Q: How does a small helical binder grip a surface rich in amides and charged groups, which water already solvates well? The target is a Mycobacterium esterase, possibly just one domain of it, and the minibinder has 91 residues.

Target sequence: MAKYNALDDKARKDLGAPTGNEQKNPDGGVYQQFDGGVIVYKTQAYVVWGKIRDKWNQLGGSQGQLGYPTSDEVDTPDGLKKSTFEHGTITWKPGDAEATVTNG

Starting binder: QSEKARAARLMKGFEKEVVRKYKKAKSNKDKIKVLNKQIKKTVKKIVKKGIPEKAAAREMRRILKEKVKPSQQMIDNHVQIARAKIREARQ

Co-folded model of the target and the binder:
């Protein structure tokens, strides 16, 4: 997977081993689950990490209410982690047990 | 082999309940809620009884793939949810 090879060594180590095979959704999107996150692409590849990935999975992933990711994870000025999706956003404050969904 | 057998015995309740409740759910959203709830319940038992994460994940994947038969994405999503919850409880 081209996105995996484009990650730096630290990111690949943080992502860890695959925990499932690469799979194609009926709409043509592709994903693969890893220990530390999930690589997902439909038109461009993004990684959804850690607690944000866990919350997104609980909502049905790409086939759920938020749809596909539209960004890699970024840091906010307030110290949160944030990933954006077609229909909303998930943020996570490091240390919290669960991530927070906006618009969903 | 004994880990596999222990996981299977422990998770018979999960297997029966998730199959029954999943079949009764009317919408995809409700089916997802069933999986979330039943996985949360069985993870508590898995952690309490000391079942290894990989053995529990393997048994959960078997149950979902063979008995519940949701989409492949739902299988992969929910097995990973279970693994994450087990790891968190043991940290």
């Amino acid at each position: 997977m081209a996105k995996y090879n484009a990650l730096d060594d630290k990111a690949r180590k943080d992502l860890g081993a695959p925990t499932g095979n690469e799979q194609k959704n009926p709409d043509g999107g592709v994903y693969q689950q890893f220990d530390g996150g999930v690589i997902v692409y439909k038109t461009q590849a993004y990684v959804v990490w850690g607690k944000i990935r866990d919350k997104w999975n609980q909502l049905g992933g790409s086939q759920g209410q938020l749809g596909y990711p539209t960004s890699d994870e970024v840091d906010t000025p307030d110290g949160l982690k944030k990933s954006t999706f077609e229909h909303g956003t998930i943020t996570w404050k490091p240390g919290d047990a669960e991530a927070t969904v906006t618009n969903g | 082999q004994s880990e596999k057998a222990r996981a299977a015995r422990l998770m018979k309740g999960f297997e029966k309940e998730v199959v029954r409740k999943y079949k009764k759910a009317k919408s995809n959203k409700d089916k997802i809620k069933v999986l979330n709830k039943q996985i949360k319940k069985t993870v508590k038992k898995i952690v309490k009884k000391g079942i290894p994460e990989k053995a529990a994940a393997r048994e959960m994947r078997r149950i979902l793939k063979e008995k519940v038969k949701p989409s492949q994405q739902m299988i992969d999503n929910h097995v990973q949810i279970a693994r994450a919850k087990i790891r968190e409880a043991r940290q």

A: Polar groups that give up water need well-placed partners in return. The starting binder supplies most of these from helix 4, which hydrogen-bonds to target residues including Thr19, Tyr31 and Gln33 and forms salt bridges with Asp35 and Lys51. From helix 2, binder Asn36 reaches the backbone of target Gln58. Every structure and effect here is a computer prediction, with no laboratory measurement behind it. Each mutant is made from, and compared with, the best design so far, called the incumbent.

Q: What does Gln80→Glu do in helix 4?

A: It is predicted to be beneficial, and this mutant becomes the incumbent. Gln80 hydrogen-bonds to target Thr19 and rests against Gln33 and Arg53; Glu80 keeps that bond and lies against Thr19 and Gln33. An acid may suit the neighborhood of Arg53, but the contacts do not clearly explain the gain, especially as binder Arg87 loses its salt bridge to target Asp35 and approaches the like-charged Arg53.

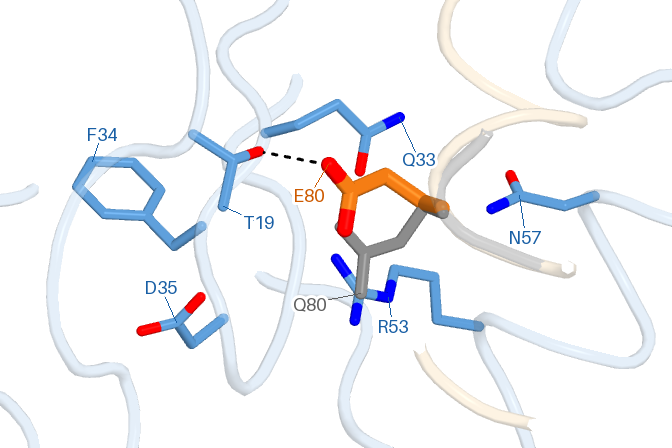
Gln80→Glu, with the old side chain gray, the new one orange, and target residues including Thr19, Gln33 and Arg53 blue. In every panel, a dashed line is a polar contact in that particular model; the text goes by what most predictions agree on, which may be fewer bonds.

Q: And Arg83→Ala, one turn along?

A: This is predicted to be strongly deleterious, so Arg83 stays. In the incumbent it forms a salt bridge with target Asp35, which a methyl group cannot replace. The mutant has no reliably modelled position on the target, so the importance of that charge pair is an inference.

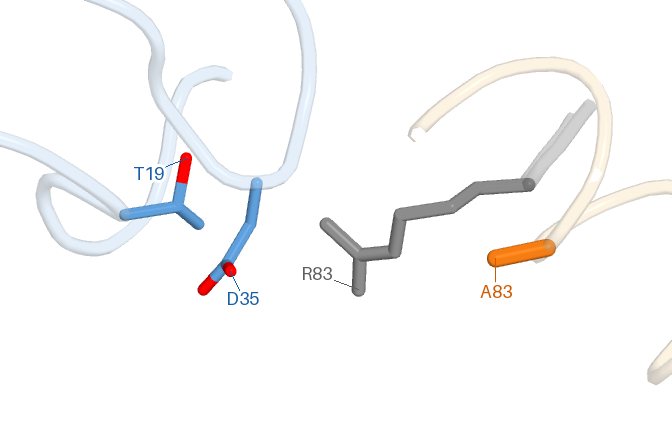
Arg83→Ala beside target Thr19 and Asp35.

Q: What about shortening the acid with Glu80→Asp?

A: The effect is predicted to be neutral, and Glu80 is retained. Asp80 keeps the hydrogen bond to target Thr19 and adds one to Gln33, while binder Asn77 and His78 gain bonds to target Asn57. However, the bridge from binder Arg83 to target Asp35 disappears, along with some packing. Gains and losses may cancel.

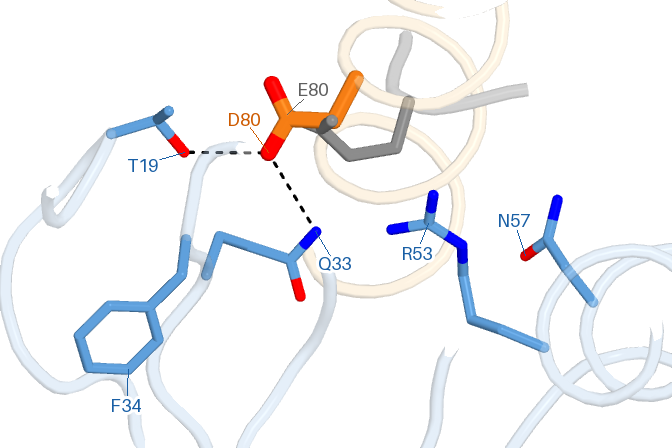
Glu80→Asp among target Thr19, Gln33, Arg53 and Asn57.

Q: How does Gln72→Phe fare?

A: It is predicted to be severely deleterious and is dropped. Gln72, early in helix 4, leans on target Gln23 and hydrogen-bonds through its own backbone to target Tyr31. With phenylalanine, no trustworthy complex emerges. A rigid, nonpolar ring plausibly fits this polar spot poorly.

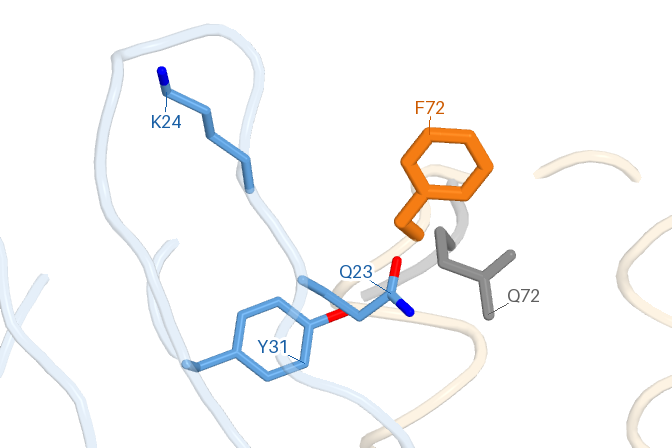
Gln72→Phe near target Gln23, Lys24 and Tyr31.

Q: What happens with His78→Gln, in the same helix?

A: That mutation is predicted to be neutral, leaving the incumbent in place. Histidine and glutamine both merely graze target Asn57, which suggests that the interface asks little of the ring.

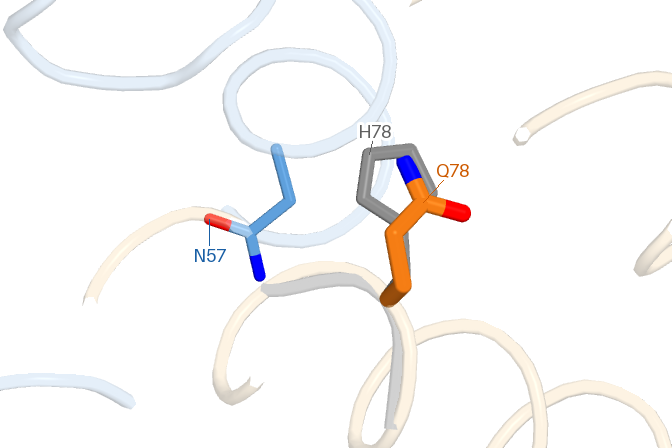
His78→Gln next to target Asn57.

Q: And lengthening an acid, with Asp76→Glu?

A: This mutant is predicted to be strongly deleterious, so Asp76 remains. From helix 4, the aspartate both hydrogen-bonds to target Tyr31 and sits against it, whereas the glutamate version cannot be placed with confidence. The charge is unchanged, so the likely issue is geometry: one extra methylene may carry the carboxylate past its partner.

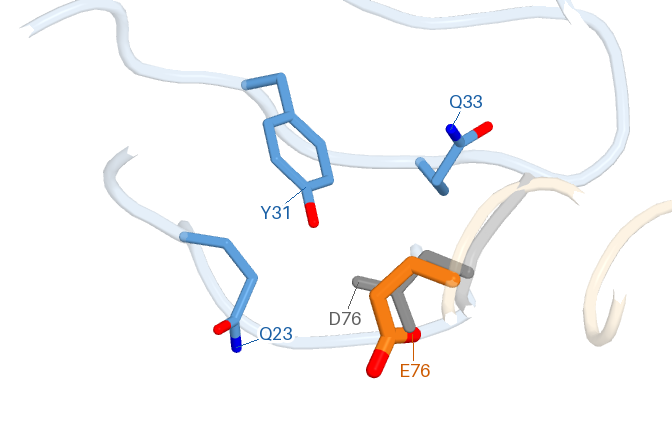
Asp76→Glu with target Gln23, Tyr31 and Gln33.

Q: What does the charge reversal Lys85→Asp do?

A: It is predicted to be deleterious and is not kept. Lys85, late in helix 4, only brushes target Gln58, but Asp85 puts a negative charge near target Asp54. Binder Ile81 also loses contact with Gln58. Repulsion between the acids may outweigh the contacts gained elsewhere, such as a hydrogen bond from binder Asn77 to target Asn57.

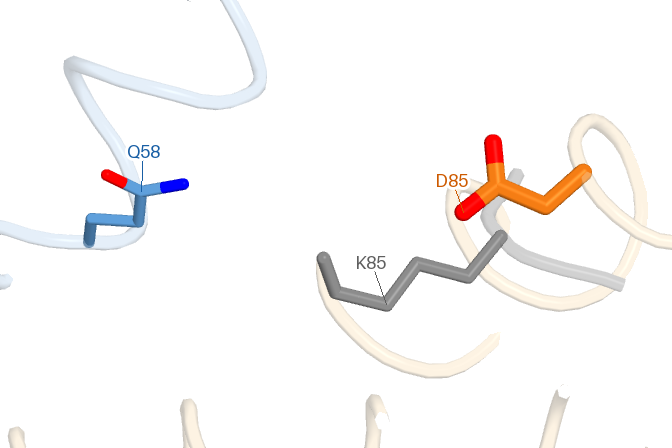
Lys85→Asp near target Gln58.

Q: Back at position 72, what about Gln72→Lys?

A: Lysine is predicted to be deleterious, though less so than phenylalanine, and Gln72 stays. It preserves both the contact with target Gln23 and the backbone bond to Tyr31. Elsewhere, binder Ile81 shifts from target Gln58 to Asp54, and binder Asn77 gains a bond to target Asn57. These contacts do not explain the decline, although both replacements are consistent with a preference for a neutral, polar side chain.

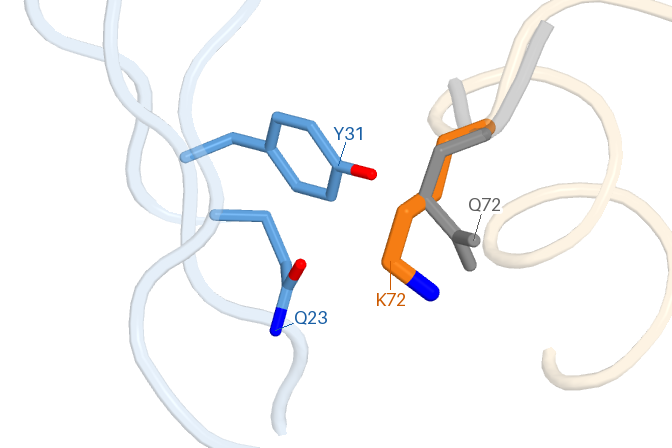
Gln72→Lys beside target Gln23 and Tyr31.

Q: What comes of Glu88→Trp, near the end of helix 4?

A: It is predicted to be beneficial, and Trp88 joins Glu80 in the incumbent. Glu88 forms a salt bridge with target Lys51; tryptophan instead lies against Lys51 and the target loop residues Asp96 and Ala97. An exposed salt bridge often yields little because water competes for both charges. The broad indole probably offers more by covering the lysine's hydrocarbon stem and the adjacent loop.

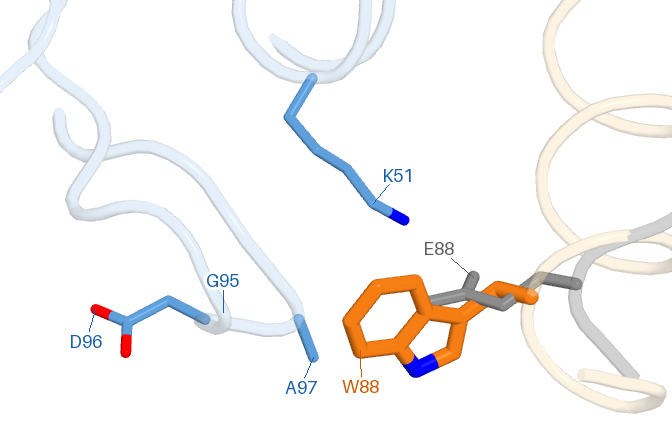
Glu88→Trp with target Lys51, Gly95, Asp96 and Ala97.

Q: Over in helix 1, what does Glu17→Arg do?

A: The swap is predicted to be neutral and is not carried forward. Neither side chain makes a lasting contact with the target, so the reversed charge is presumably too remote to matter.

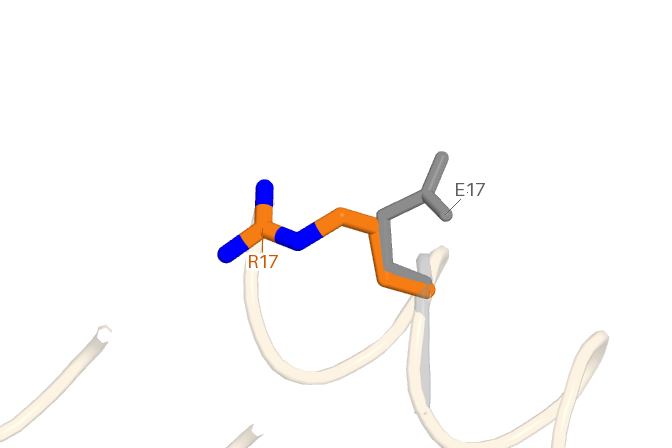
Glu17→Arg, with no target residue close enough to be drawn.

Q: And Ile32→Val in helix 2?

A: Also predicted to be neutral, it leaves the incumbent unchanged. Ile32 skims target Gln58, Leu59 and Gly60, and the smaller valine still skims Gln58 and Gly60. Binder Gln73 loses a hydrogen bond to the backbone of target Ser62, at no evident cost.

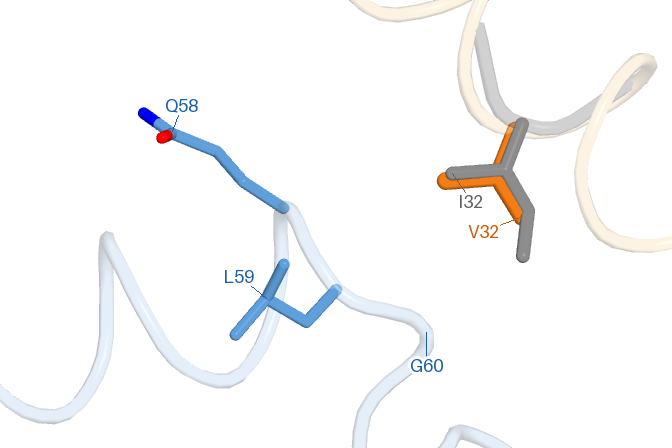
Ile32→Val facing target Gln58, Leu59 and Gly60.

Q: What about Thr42→Ile, further along that helix?

A: This one is predicted to be neutral, and Thr42 is retained. Neither residue engages the target consistently, so the added hydrophobic surface seems to have nothing there to cover.

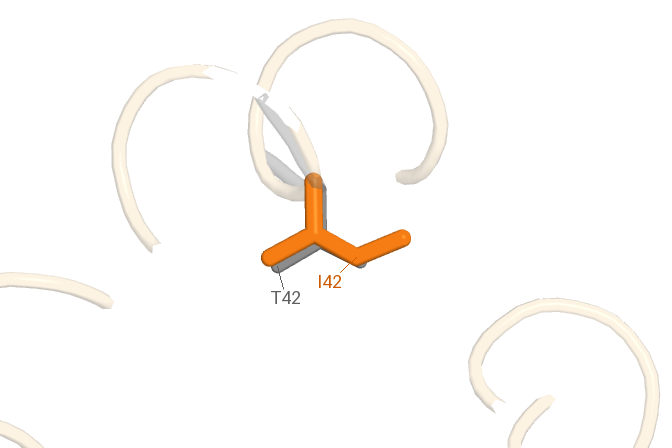
Thr42→Ile, with no target residue within drawing range.

Q: How does Asp76→Trp turn out?

A: It is predicted to be severely deleterious and is discarded. The carboxylate that bonds to target Tyr31 gives way to a bulky ring, and the binder's placement becomes uncertain. Together with the glutamate result, this suggests that the site needs a short polar side chain with aspartate's particular reach.

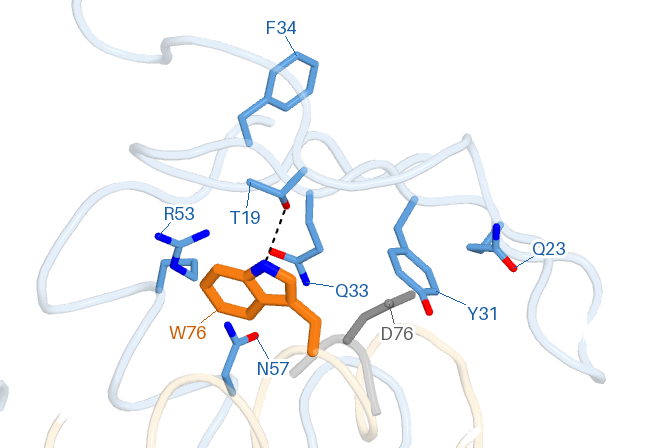
Asp76→Trp among target residues including Gln23, Tyr31 and Gln33.

Q: What of the double mutant Asn28→Tyr/Ile32→Val, both in helix 2?

A: The pair is predicted to be beneficial, and both mutations enter the incumbent. Asn28 has no stable target contact, whereas Tyr28 hydrogen-bonds to the backbone of target Gly60 and rests on Gly60 and Gln63. Val32 now settles against Gly60 too. Glycine leaves its backbone accessible, which may suit a flat ring bearing a hydroxyl. Since Ile32→Val alone is neutral, tyrosine probably drives the gain, though it may need valine beside it.

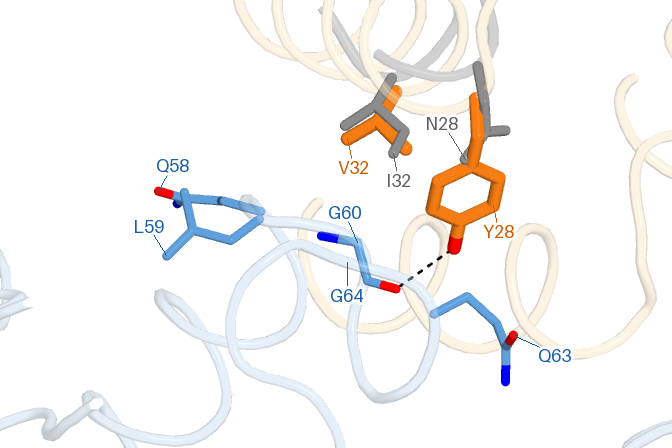
Asn28→Tyr/Ile32→Val alongside target Gln58, Leu59, Gly60, Gln63 and Gly64.

Q: What does Arg61→Tyr do in helix 3?

A: Its effect is predicted to be neutral, so Arg61 stays. The arginine makes only glancing contact with target Thr19, and tyrosine makes none that persists. Apparently little is at stake here.

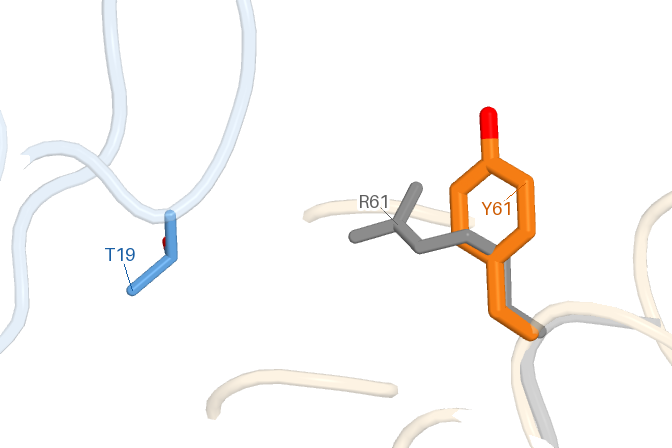
Arg61→Tyr near target Thr19.

Q: And Glu80→Asp, made on the present incumbent?

A: Here it is predicted to be strongly deleterious, and Glu80 is kept. In this incumbent, Glu80 hydrogen-bonds to target Thr19, lies against Thr19, Gln33 and Arg53, and forms a salt bridge with Arg53. Asp80 retains the bridge and bonds to Gln33, but loses Thr19 altogether. In the earlier, neutral mutant, aspartate still reaches Thr19, so that loss may account for the difference. A mutation tolerated in one background need not be tolerated in another.

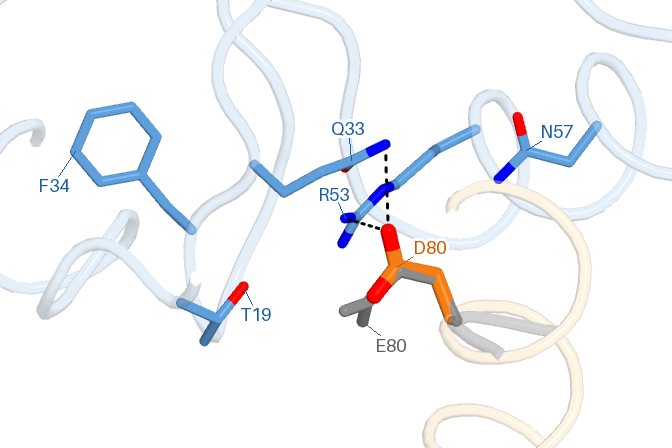
Glu80→Asp with target Thr19, Gln33, Phe34, Arg53 and Asn57.

Q: Which design is best overall?

A: It is Asn28→Tyr/Ile32→Val/Gln80→Glu/Glu88→Trp. Together these mutations are predicted to be strongly beneficial relative to the start, and the interface is modelled with confidence.

Final binder: QSEKARAARLMKGFEKEVVRKYKKAKSYKDKVKVLNKQIKKTVKKIVKKGIPEKAAAREMRRILKEKVKPSQQMIDNHVEIARAKIRWARQ

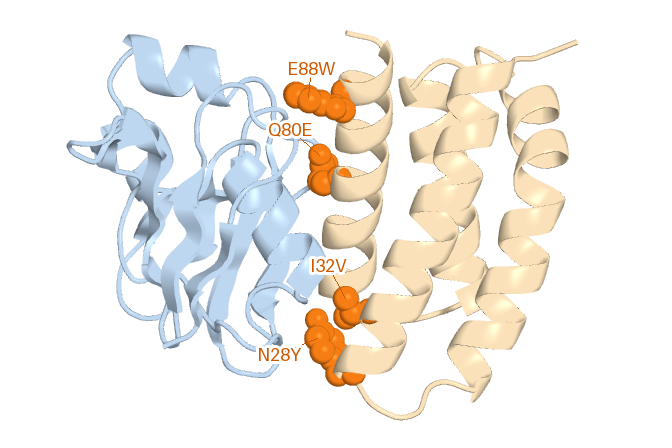
The whole final complex, with the target pale blue, the binder pale orange, and side chains that differ from the start as orange spheres.

Q: What does this target want from a binder, then?

A: The predictions favor a closely fitted polar center on helix 4. That means a neutral amide at position 72 against target Gln23, a short aspartate at 76 for target Tyr31, a glutamate at 80 long enough to reach both target Thr19 and Arg53, and an arginine at 83 for target Asp35. Binder Asn36, Gln73 and Asn77 add hydrogen bonds, and Ile81 covers target Asn57 and Gln58, although no mutant tests these positions.

At the edges, the predictions favor aromatic rings that reach target loops: tryptophan at 88 over target Lys51, Asp96 and Ala97, and tyrosine at 28, accompanied by valine at 32, over target Gly60. They disfavor large rings at 72 or 76, lysine at 72, removal of Arg83, and an acid at 85 near target Asp54. Even exchanging one acid for the other is risky at 76 and 80, while the mutations at 17, 42, 61 and 78, which have little or no contact with the target, offer no predicted gain.